# Side-chain replacements in a minibinder against a DUF2383 domain-containing protein

The target is a DUF2383 domain-containing protein from Alteromonadales.

Target sequence: MSLSNYDMSPVKELIKVLNGGVEFYKEAKEELSDNTLATIFNKMITEKTRAISELQTYVLIDEGEIEDDSDLVVTMREKYTKLLTVVRADKEHTYLDQLEEVEDRVLDKLSAAMEASLPEPCNIALSQIQIRMQACHDEMKALQQASA

Starting binder sequence: SGLTEEELRAKIARVKELVKRLILLYERVAKRGDPKFRRTLEELIHILRRLVKAMEGDDPYKGLAALREAARQVEANPDAPESARRFFRRALN

Computed backbone of the complex, before any changes:
């Protein structure tokens, strides 16, 4: 497409983790069938979907296409969690434990993207998303700890 | 500006495809957003859908005029995301 002074790869890697996270939260909601957790998981899905939309707009502006792939590590973590629930008695804790790890990975990829050389509006969007993703992480960490 | 009619037609076709993708992104968020943000996105989706319809014709100058009008409407909305303003600035550039 057009030549660009910006390498959007770190933003696209963050989008992949967010895509995988949304898929994982949807599965967890269905597998656990718990109304209280479903409310919280919907909130996490909503926050990540909003972040995806904003970041994808900057990728669309720069590259003319969007990132539809999911992060391999998140996807494998989801499959691993499903297998673990076959042998573990506490299905709820098993999912919360692994979803907290996904939140850790979101923050890691966010930090990497914020260190990249990106257009100023994209950097501002990442800073705002960081605040919201930190809140998501902290909520899931508290849930994971309470479920222990 | 400075474009042949053929070049403008190609640009309008490309922008139309990008606008269609932006509509899909906004629809995903609007279904899950808080009420105020959802209302803003629904207003933007309405603007973008009218724009796509105007760009489907065979007159690229009507498509360009519609693009300029959509950009004005987005710039006039204080609640519009900065990314939406940036999209239109790039599309008109």
């Amino acid at each position: 497409m057009s030549l660009s002074n910006y390498d959007m790869s770190p933003v696209k890697e963050l989008i992949k983790v967010l895509n995988g996270g949304v898929e994982f939260y949807k599965e967890a909601k269905e597998e656990l069938s718990d109304n209280t957790l479903a409310t919280i998981f919907n909130k996490m899905i909503t926050e990540k979907t909003r972040a995806i939309s904003e970041l994808q707009t900057y990728v669309l502006i720069d590259e003319g296409e969007i990132e539809d792939d999911s992060d391999l590590v998140v996807t494998m973590r989801e499959k691993y969690t499903k297998l673990l629930t076959v042998v573990r008695a506490d299905k709820e804790h098993t999912y919360l434990d692994q979803l907290e790890e996904v939140e850790d990975r979101v923050l890691d990829k966010l930090s990497a993207a914020m260190e990249a050389s990106l257009p100023e509006p994209c950097n501002i969007a990442l800073s705002q998303i960081q605040i919201r993703m930190q809140a998501c992480h902290d909520e899931m960490k508290a849930l994971q700890q309470a479920s222990a | 500006s400075g474009l042949t009619e053929e070049e403008l037609r190609a640009k309008i076709a490309r922008v139309k495809e990008l606008v269609k993708r932006l509509i899909l992104l906004y629809e995903r968020v609007a279904k899950r957003g808080d009420p105020k943000f959802r209302r803003t996105l629904e207003e933007l989706i309405h603007i973008l859908r009218r724009l796509v319809k105007a760009m489907e014709g065979d007159d690229p100058y009507k498509g360009l005029a519609a693009l300029r009008e959509a950009a004005r409407q987005v710039e006039a909305n204080p609640d519009a995301p900065e990314s939406a303003r940036r999209f239109f600035r790039r599309a008109l550039n």

Every structure described here is a computer prediction, and every outcome is calculated from the modelled interface rather than measured.

## L18N

Replacing L18 in the binder's first helix with asparagine is predicted to be harmful. The leucine rests against target L60 and G64, whereas the asparagine mutant cannot be placed on the target with confidence. A short, polar amide is probably a poor substitute for the hydrocarbon that covers this spot. The starting design remains the running best.

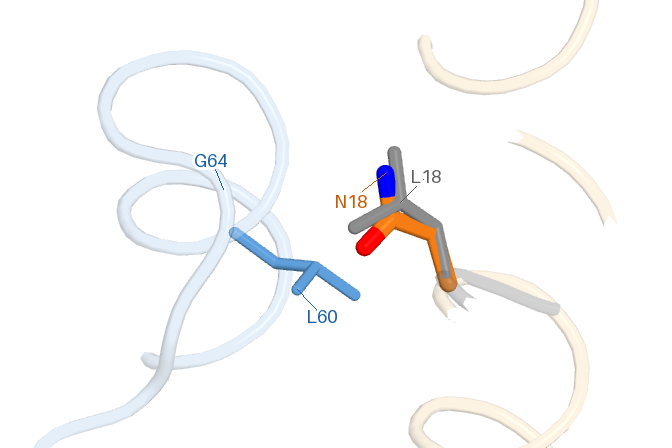
L18N laid onto the earlier design's pose, with the old side chain in gray, the new one in orange and target L60 and G64 in blue. Each close-up shows one of several predicted models, with close polar atoms joined by dashes; some don't hold up in repeat predictions, and the text doesn't count them.

## L25I and R86Y

With L25I in helix 1 and R86Y in helix 4, the binder ranks far better. Where L25 contacts only target Q56, isoleucine also reaches S53, L60 and I66. The tyrosine keeps the arginine's contacts with target Y58 and I61, trades P121 for P119 and forms a hydrogen bond to D62. Elsewhere, binder R32 moves away from the like charge of target K26, and binder D34 loses its salt bridge to target R50.

Fuller nonpolar packing plausibly explains the gain, though neither replacement can be credited alone. Both are carried forward.

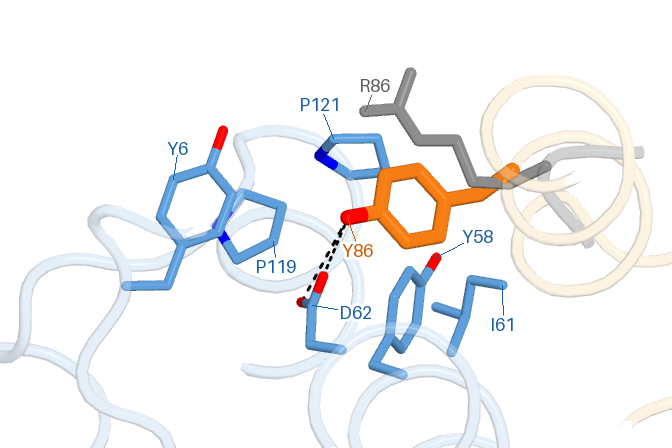
R86Y, shown with target Y58, I61, D62, P119 and P121.

## E82P

The calculation disfavors E82P, in binder helix 4. The glutamate only grazes target Y58 and P121, and proline grazes Y58 alone, so little direct contact is at stake. Proline has no backbone NH and restricts the chain's geometry, which may shift the binder: over in helix 1, R21 loses its hydrogen bond to the backbone of target G64. E82 stays.

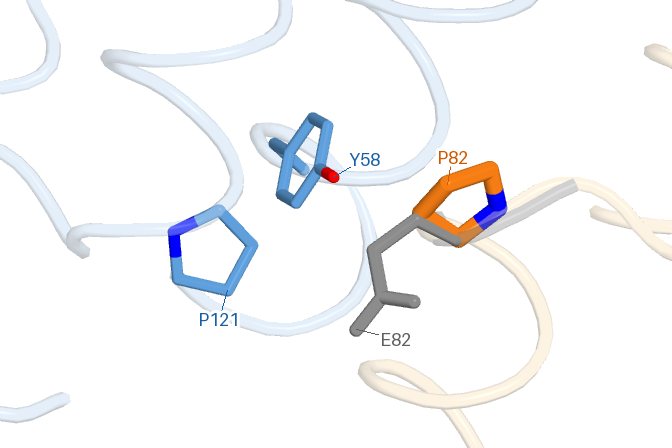
E82P beside target Y58 and P121.

## V29A

Predicted affinity is higher with V29A, in binder helix 1. Valine presses against target T49, R50 and S53, while alanine just brushes T49 and S53. Nearby, binder R32 exchanges its packing against target T46 for a backbone hydrogen bond to it, and now lies against target K26 despite their shared positive charge.

Removing a side chain that branches next to the backbone may let the helix settle more comfortably, and alanine is also the better helix former. V29A joins the running best.

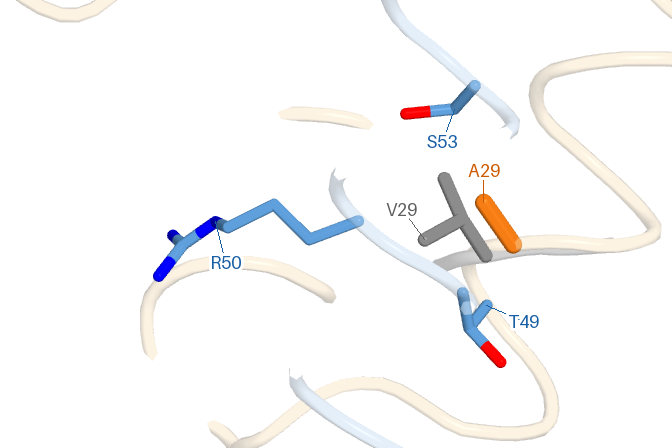
V29A facing target T49, R50 and S53.

## Y86E

The helix 4 replacement Y86E leaves the ranking about where it was. In the running best, the tyrosine lies against target Y58, I61, P119 and P121, and glutamate retains all but P119. Binder L22 and F87 gain contact with target L60, and binder R90 forms a salt bridge with target D62. The aromatic ring therefore seems dispensable, perhaps because neighbors compensate. The running best keeps Y86.

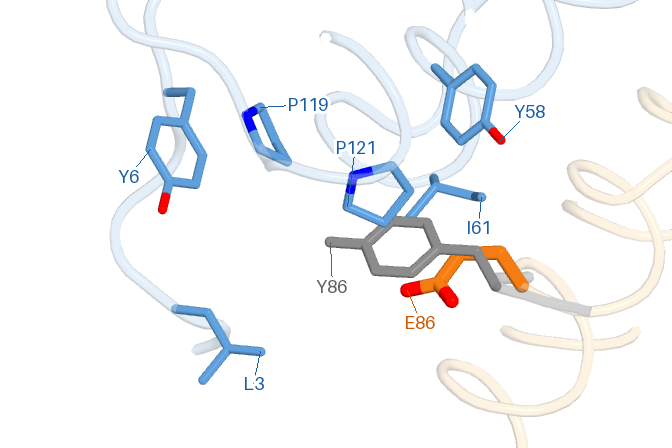
Y86E among target Y58, I61, P119 and P121.

## P81K and S83K

A mutant combining P81K, in the loop before binder helix 4, with S83K, in the helix itself, ranks far worse. P81 makes only glancing contact with target E54, but S83 hydrogen-bonds to E54, nestles against target T57 and Y58, and makes a backbone hydrogen bond to Y58. With both lysines present, no reliable arrangement of the complex emerges.

Lysine may be too long for the serine's niche, or losing the proline may loosen the loop. Neither replacement is kept.

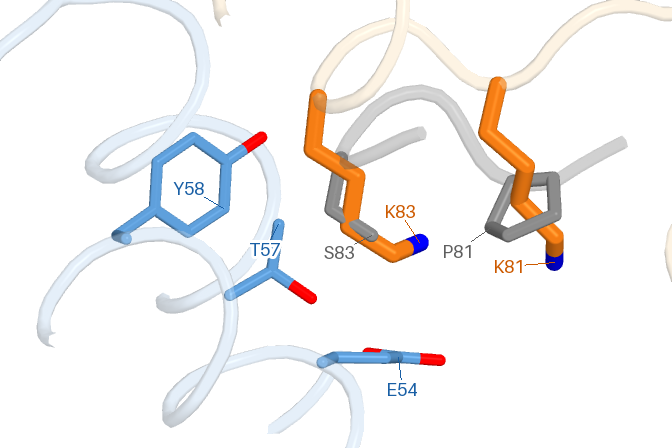
S83K and P81K, with target E54, T57 and Y58.

## R21V

R21V, in binder helix 1, lowers predicted affinity. Arginine does two jobs here: it lies against target L60, and its charged tip pairs with target E65. Valine preserves the L60 contact but cannot form the salt bridge, which suggests that this position benefits from length and positive charge. The valine is not carried forward.

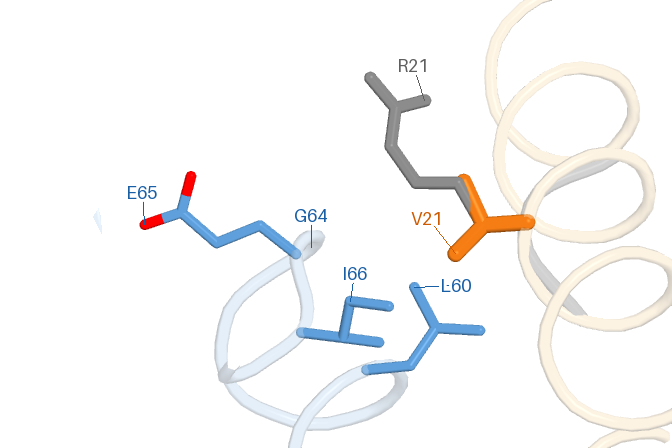
R21V near target L60, G64, E65 and I66.

## L18K

Lysine in place of L18, in binder helix 1, is predicted to be harmless, with no clear gain. It keeps the contact with target L60 and swaps the leucine's packing against G64 for a hydrogen bond to the backbone of target I61. Unlike asparagine, lysine has a long hydrocarbon stem, which can probably stand in for leucine. L18 remains in the running best.

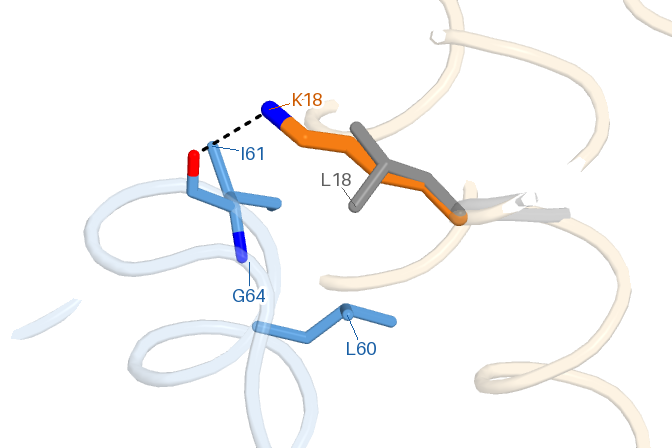
L18K alongside target L60, I61 and G64.

## L18W and S83N

Together, L18W in binder helix 1 and S83N in helix 4 are disfavored by the calculation. Despite its size, tryptophan only skims target L60, I61 and G64, and binder I25 loses its contact with L60. Asparagine at 83 sits against target E54, T57 and Y58 and hydrogen-bonds to T57, but the serine's bonds to E54 and Y58 disappear.

Either larger side chain could be spoiling a close fit, and this mutant does not separate them. Both are left behind.

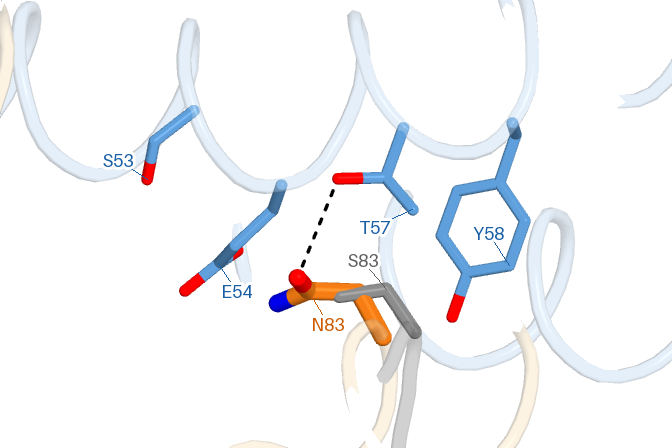
S83N with target S53, E54, T57 and Y58.

## F37Q

The binder ranks worse with F37Q, in helix 2. Both phenylalanine and glutamine lie against target R50, but the mutant loses contacts elsewhere: binder R32 with target K26, the salt bridge from binder D34 to R50, and the hydrogen bond from binder S83 to target E54. An aromatic ring is a good partner for arginine's flat, charged group, and a neutral amide may hold it less steadily. F37 is retained.

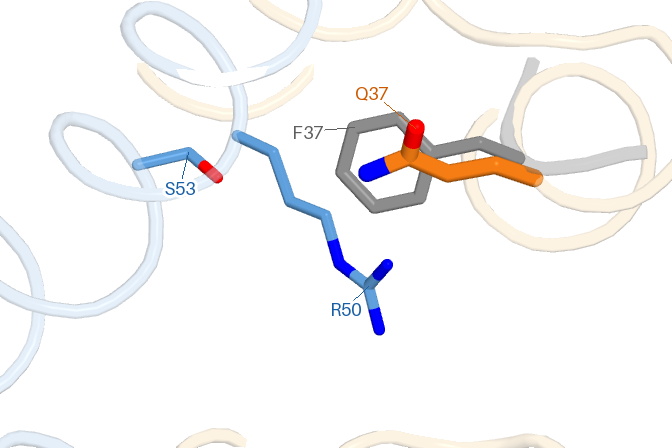
F37Q next to target R50 and S53.

## R21K and R32D

The calculation favors the pair R21K and R32D, both in binder helix 1. Lysine preserves the arginine's contact with target L60 and its salt bridge to E65, and adds a hydrogen bond to the backbone of G64. At position 32, aspartate turns a meeting of like charges with target K26 into a salt bridge, while keeping the contacts with I45 and T49 and the backbone hydrogen bond to T46. Binder D34 also comes to rest on T46.

The charge reversal is an appealing explanation, but its share cannot be separated from that of R21K. Both enter the running best.

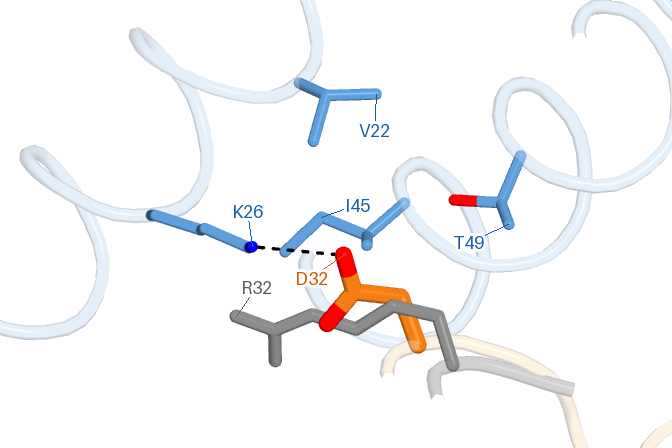
R32D with target V22, K26, I45 and T49.

## F37D

Predicted affinity is essentially unchanged by F37D, in binder helix 2. The ring's packing against target R50 gives way to a salt bridge with the same residue. Meanwhile, binder R28 loses its salt bridge to target D68, and binder D32 loses its links to target I45 and T46. The new charge pair may offset these losses, something neutral glutamine cannot offer. The running best keeps F37.

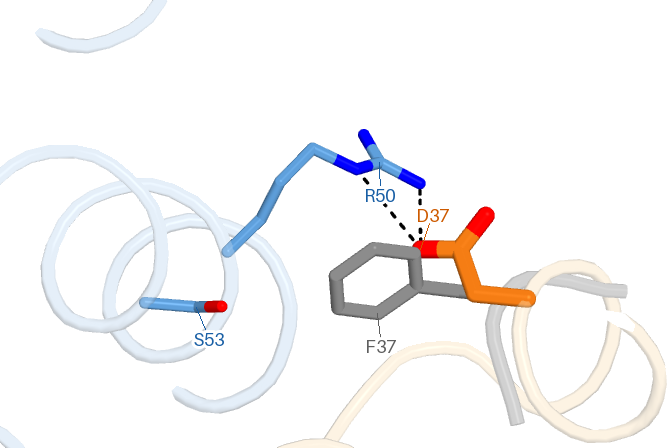
F37D opposite target R50 and S53.

## L24K

L24K, in binder helix 1, ranks about level with the running best. Leucine and lysine alike make only marginal contact with target I66. The position appears to lie at the rim of the interface, where a charge can stay exposed to water. The replacement is not adopted.

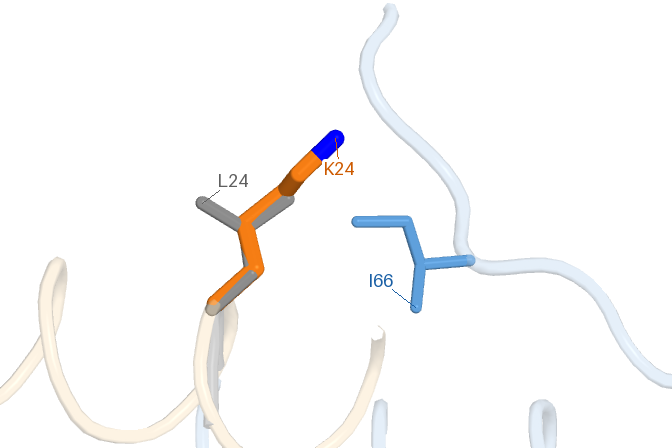
L24K and target I66.

## A29N and Y86E

Combining A29N in binder helix 1 with Y86E in helix 4 is predicted to be neither helpful nor harmful. Asparagine makes fuller contact with target T49 and S53 than alanine does, and glutamate keeps the tyrosine's contacts with target Y58, I61 and P121. Binder L22 and F87 again reach target L60.

Since Y86E alone makes little difference, position 29 seems to have room for more than a methyl group, without profiting from it. Neither replacement is kept.

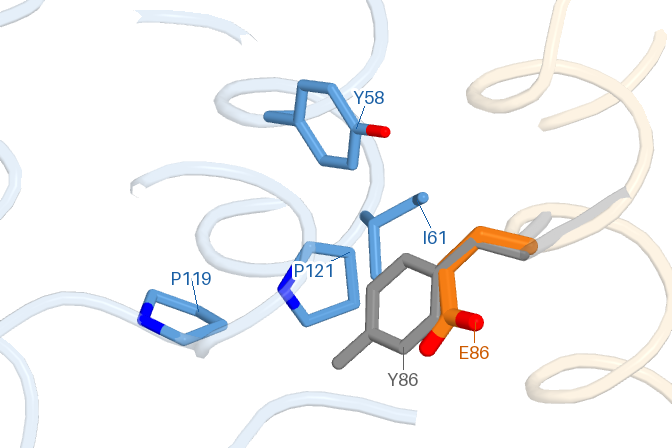
Y86E from the mutant that also carries A29N, with target Y58, I61, P119 and P121.

## A29D and Y86E

A29D paired with Y86E ranks about the same as the running best. The aspartate lies against target T49 and S53 and hydrogen-bonds to S53, while E86 matches the tyrosine's contacts. Binder L22 gains target L60, and binder R28 leaves target D68 for a hydrogen bond to N19 and contact with I52. Binder D32 loses its hold on target I45 and T46.

Gains and losses may simply cancel, so a new hydrogen bond is best judged together with the changes around it. The running best is unchanged.

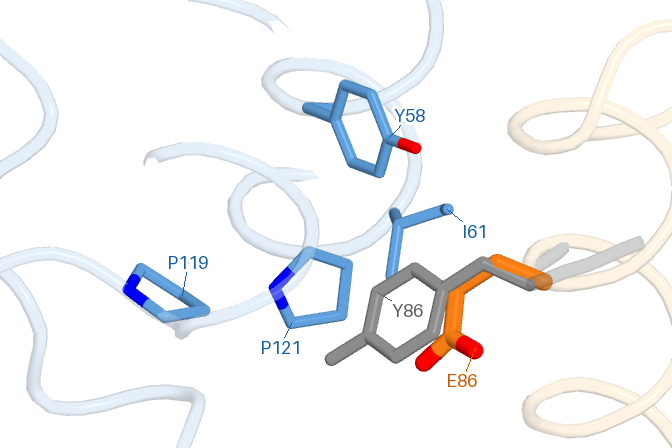
Y86E from the mutant that also carries A29D, with target Y58, I61, P119 and P121.

## L22F and G33L

The calculation is largely indifferent to L22F, in binder helix 1, combined with G33L, in the following loop. Phenylalanine adds target L60 to the leucine's contact with T57. L33 settles on target T46 and T49, which glycine hardly reaches, and binder F37 also meets T46. However, binder D32 loses its links to target I45 and T46, and binder D34 loses its salt bridge to target R50. The added bulk appears to trade one set of contacts for another, and neither replacement is carried forward.

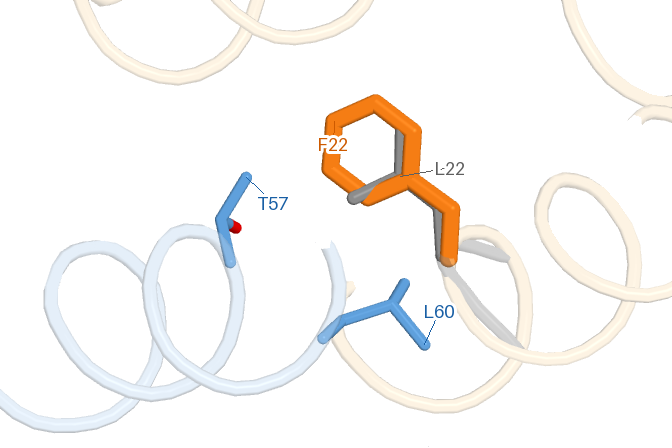
L22F against target T57 and L60.

## The overall best design

The best design carries R21K, L25I, V29A, R32D and R86Y. It ranks far better than the start, and its interface is predicted with confidence.

Final binder sequence: SGLTEEELRAKIARVKELVKKLILIYERAAKDGDPKFRRTLEELIHILRRLVKAMEGDDPYKGLAALREAARQVEANPDAPESARYFFRRALN

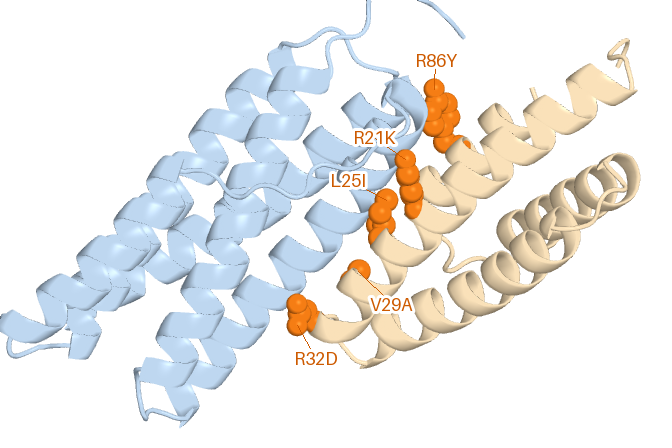
The whole final complex, with the target in pale blue, the binder in pale orange and the side chains that differ from the start as orange spheres.

## What this target wants from a binder

The predictions favor close packing along the target helix that bears S53, Q56, T57, Y58, L60 and I61. Binder helix 1 supplies it through L18, L22 and I25, and helix 4 through S83, Y86, F87 and R90. Position 18 seems to need an aliphatic stretch, from leucine or lysine, while position 86 accepts tyrosine or glutamate. Serine suits position 83, where it hydrogen-bonds to target E54. At 29, alanine is preferred to valine, and asparagine and aspartate appear tolerated.

Around this patch, the predictions favor complementary charges: binder K21 with target E65, R28 with target D68, D32 with target K26, and D34 with target R50. The R28 and D34 pairs come and go between models and are not tested directly. Binder position 37 does about equally well offering R50 an aromatic ring or a negative charge.

The binder replacements predicted to be harmful are asparagine at 18, valine at 21, glutamine at 37 and proline at 82, along with the pairs L18W with S83N and, above all, P81K with S83K. Extra bulk at 22 and 33 together, or a positive charge at the peripheral position 24, brings no predicted benefit.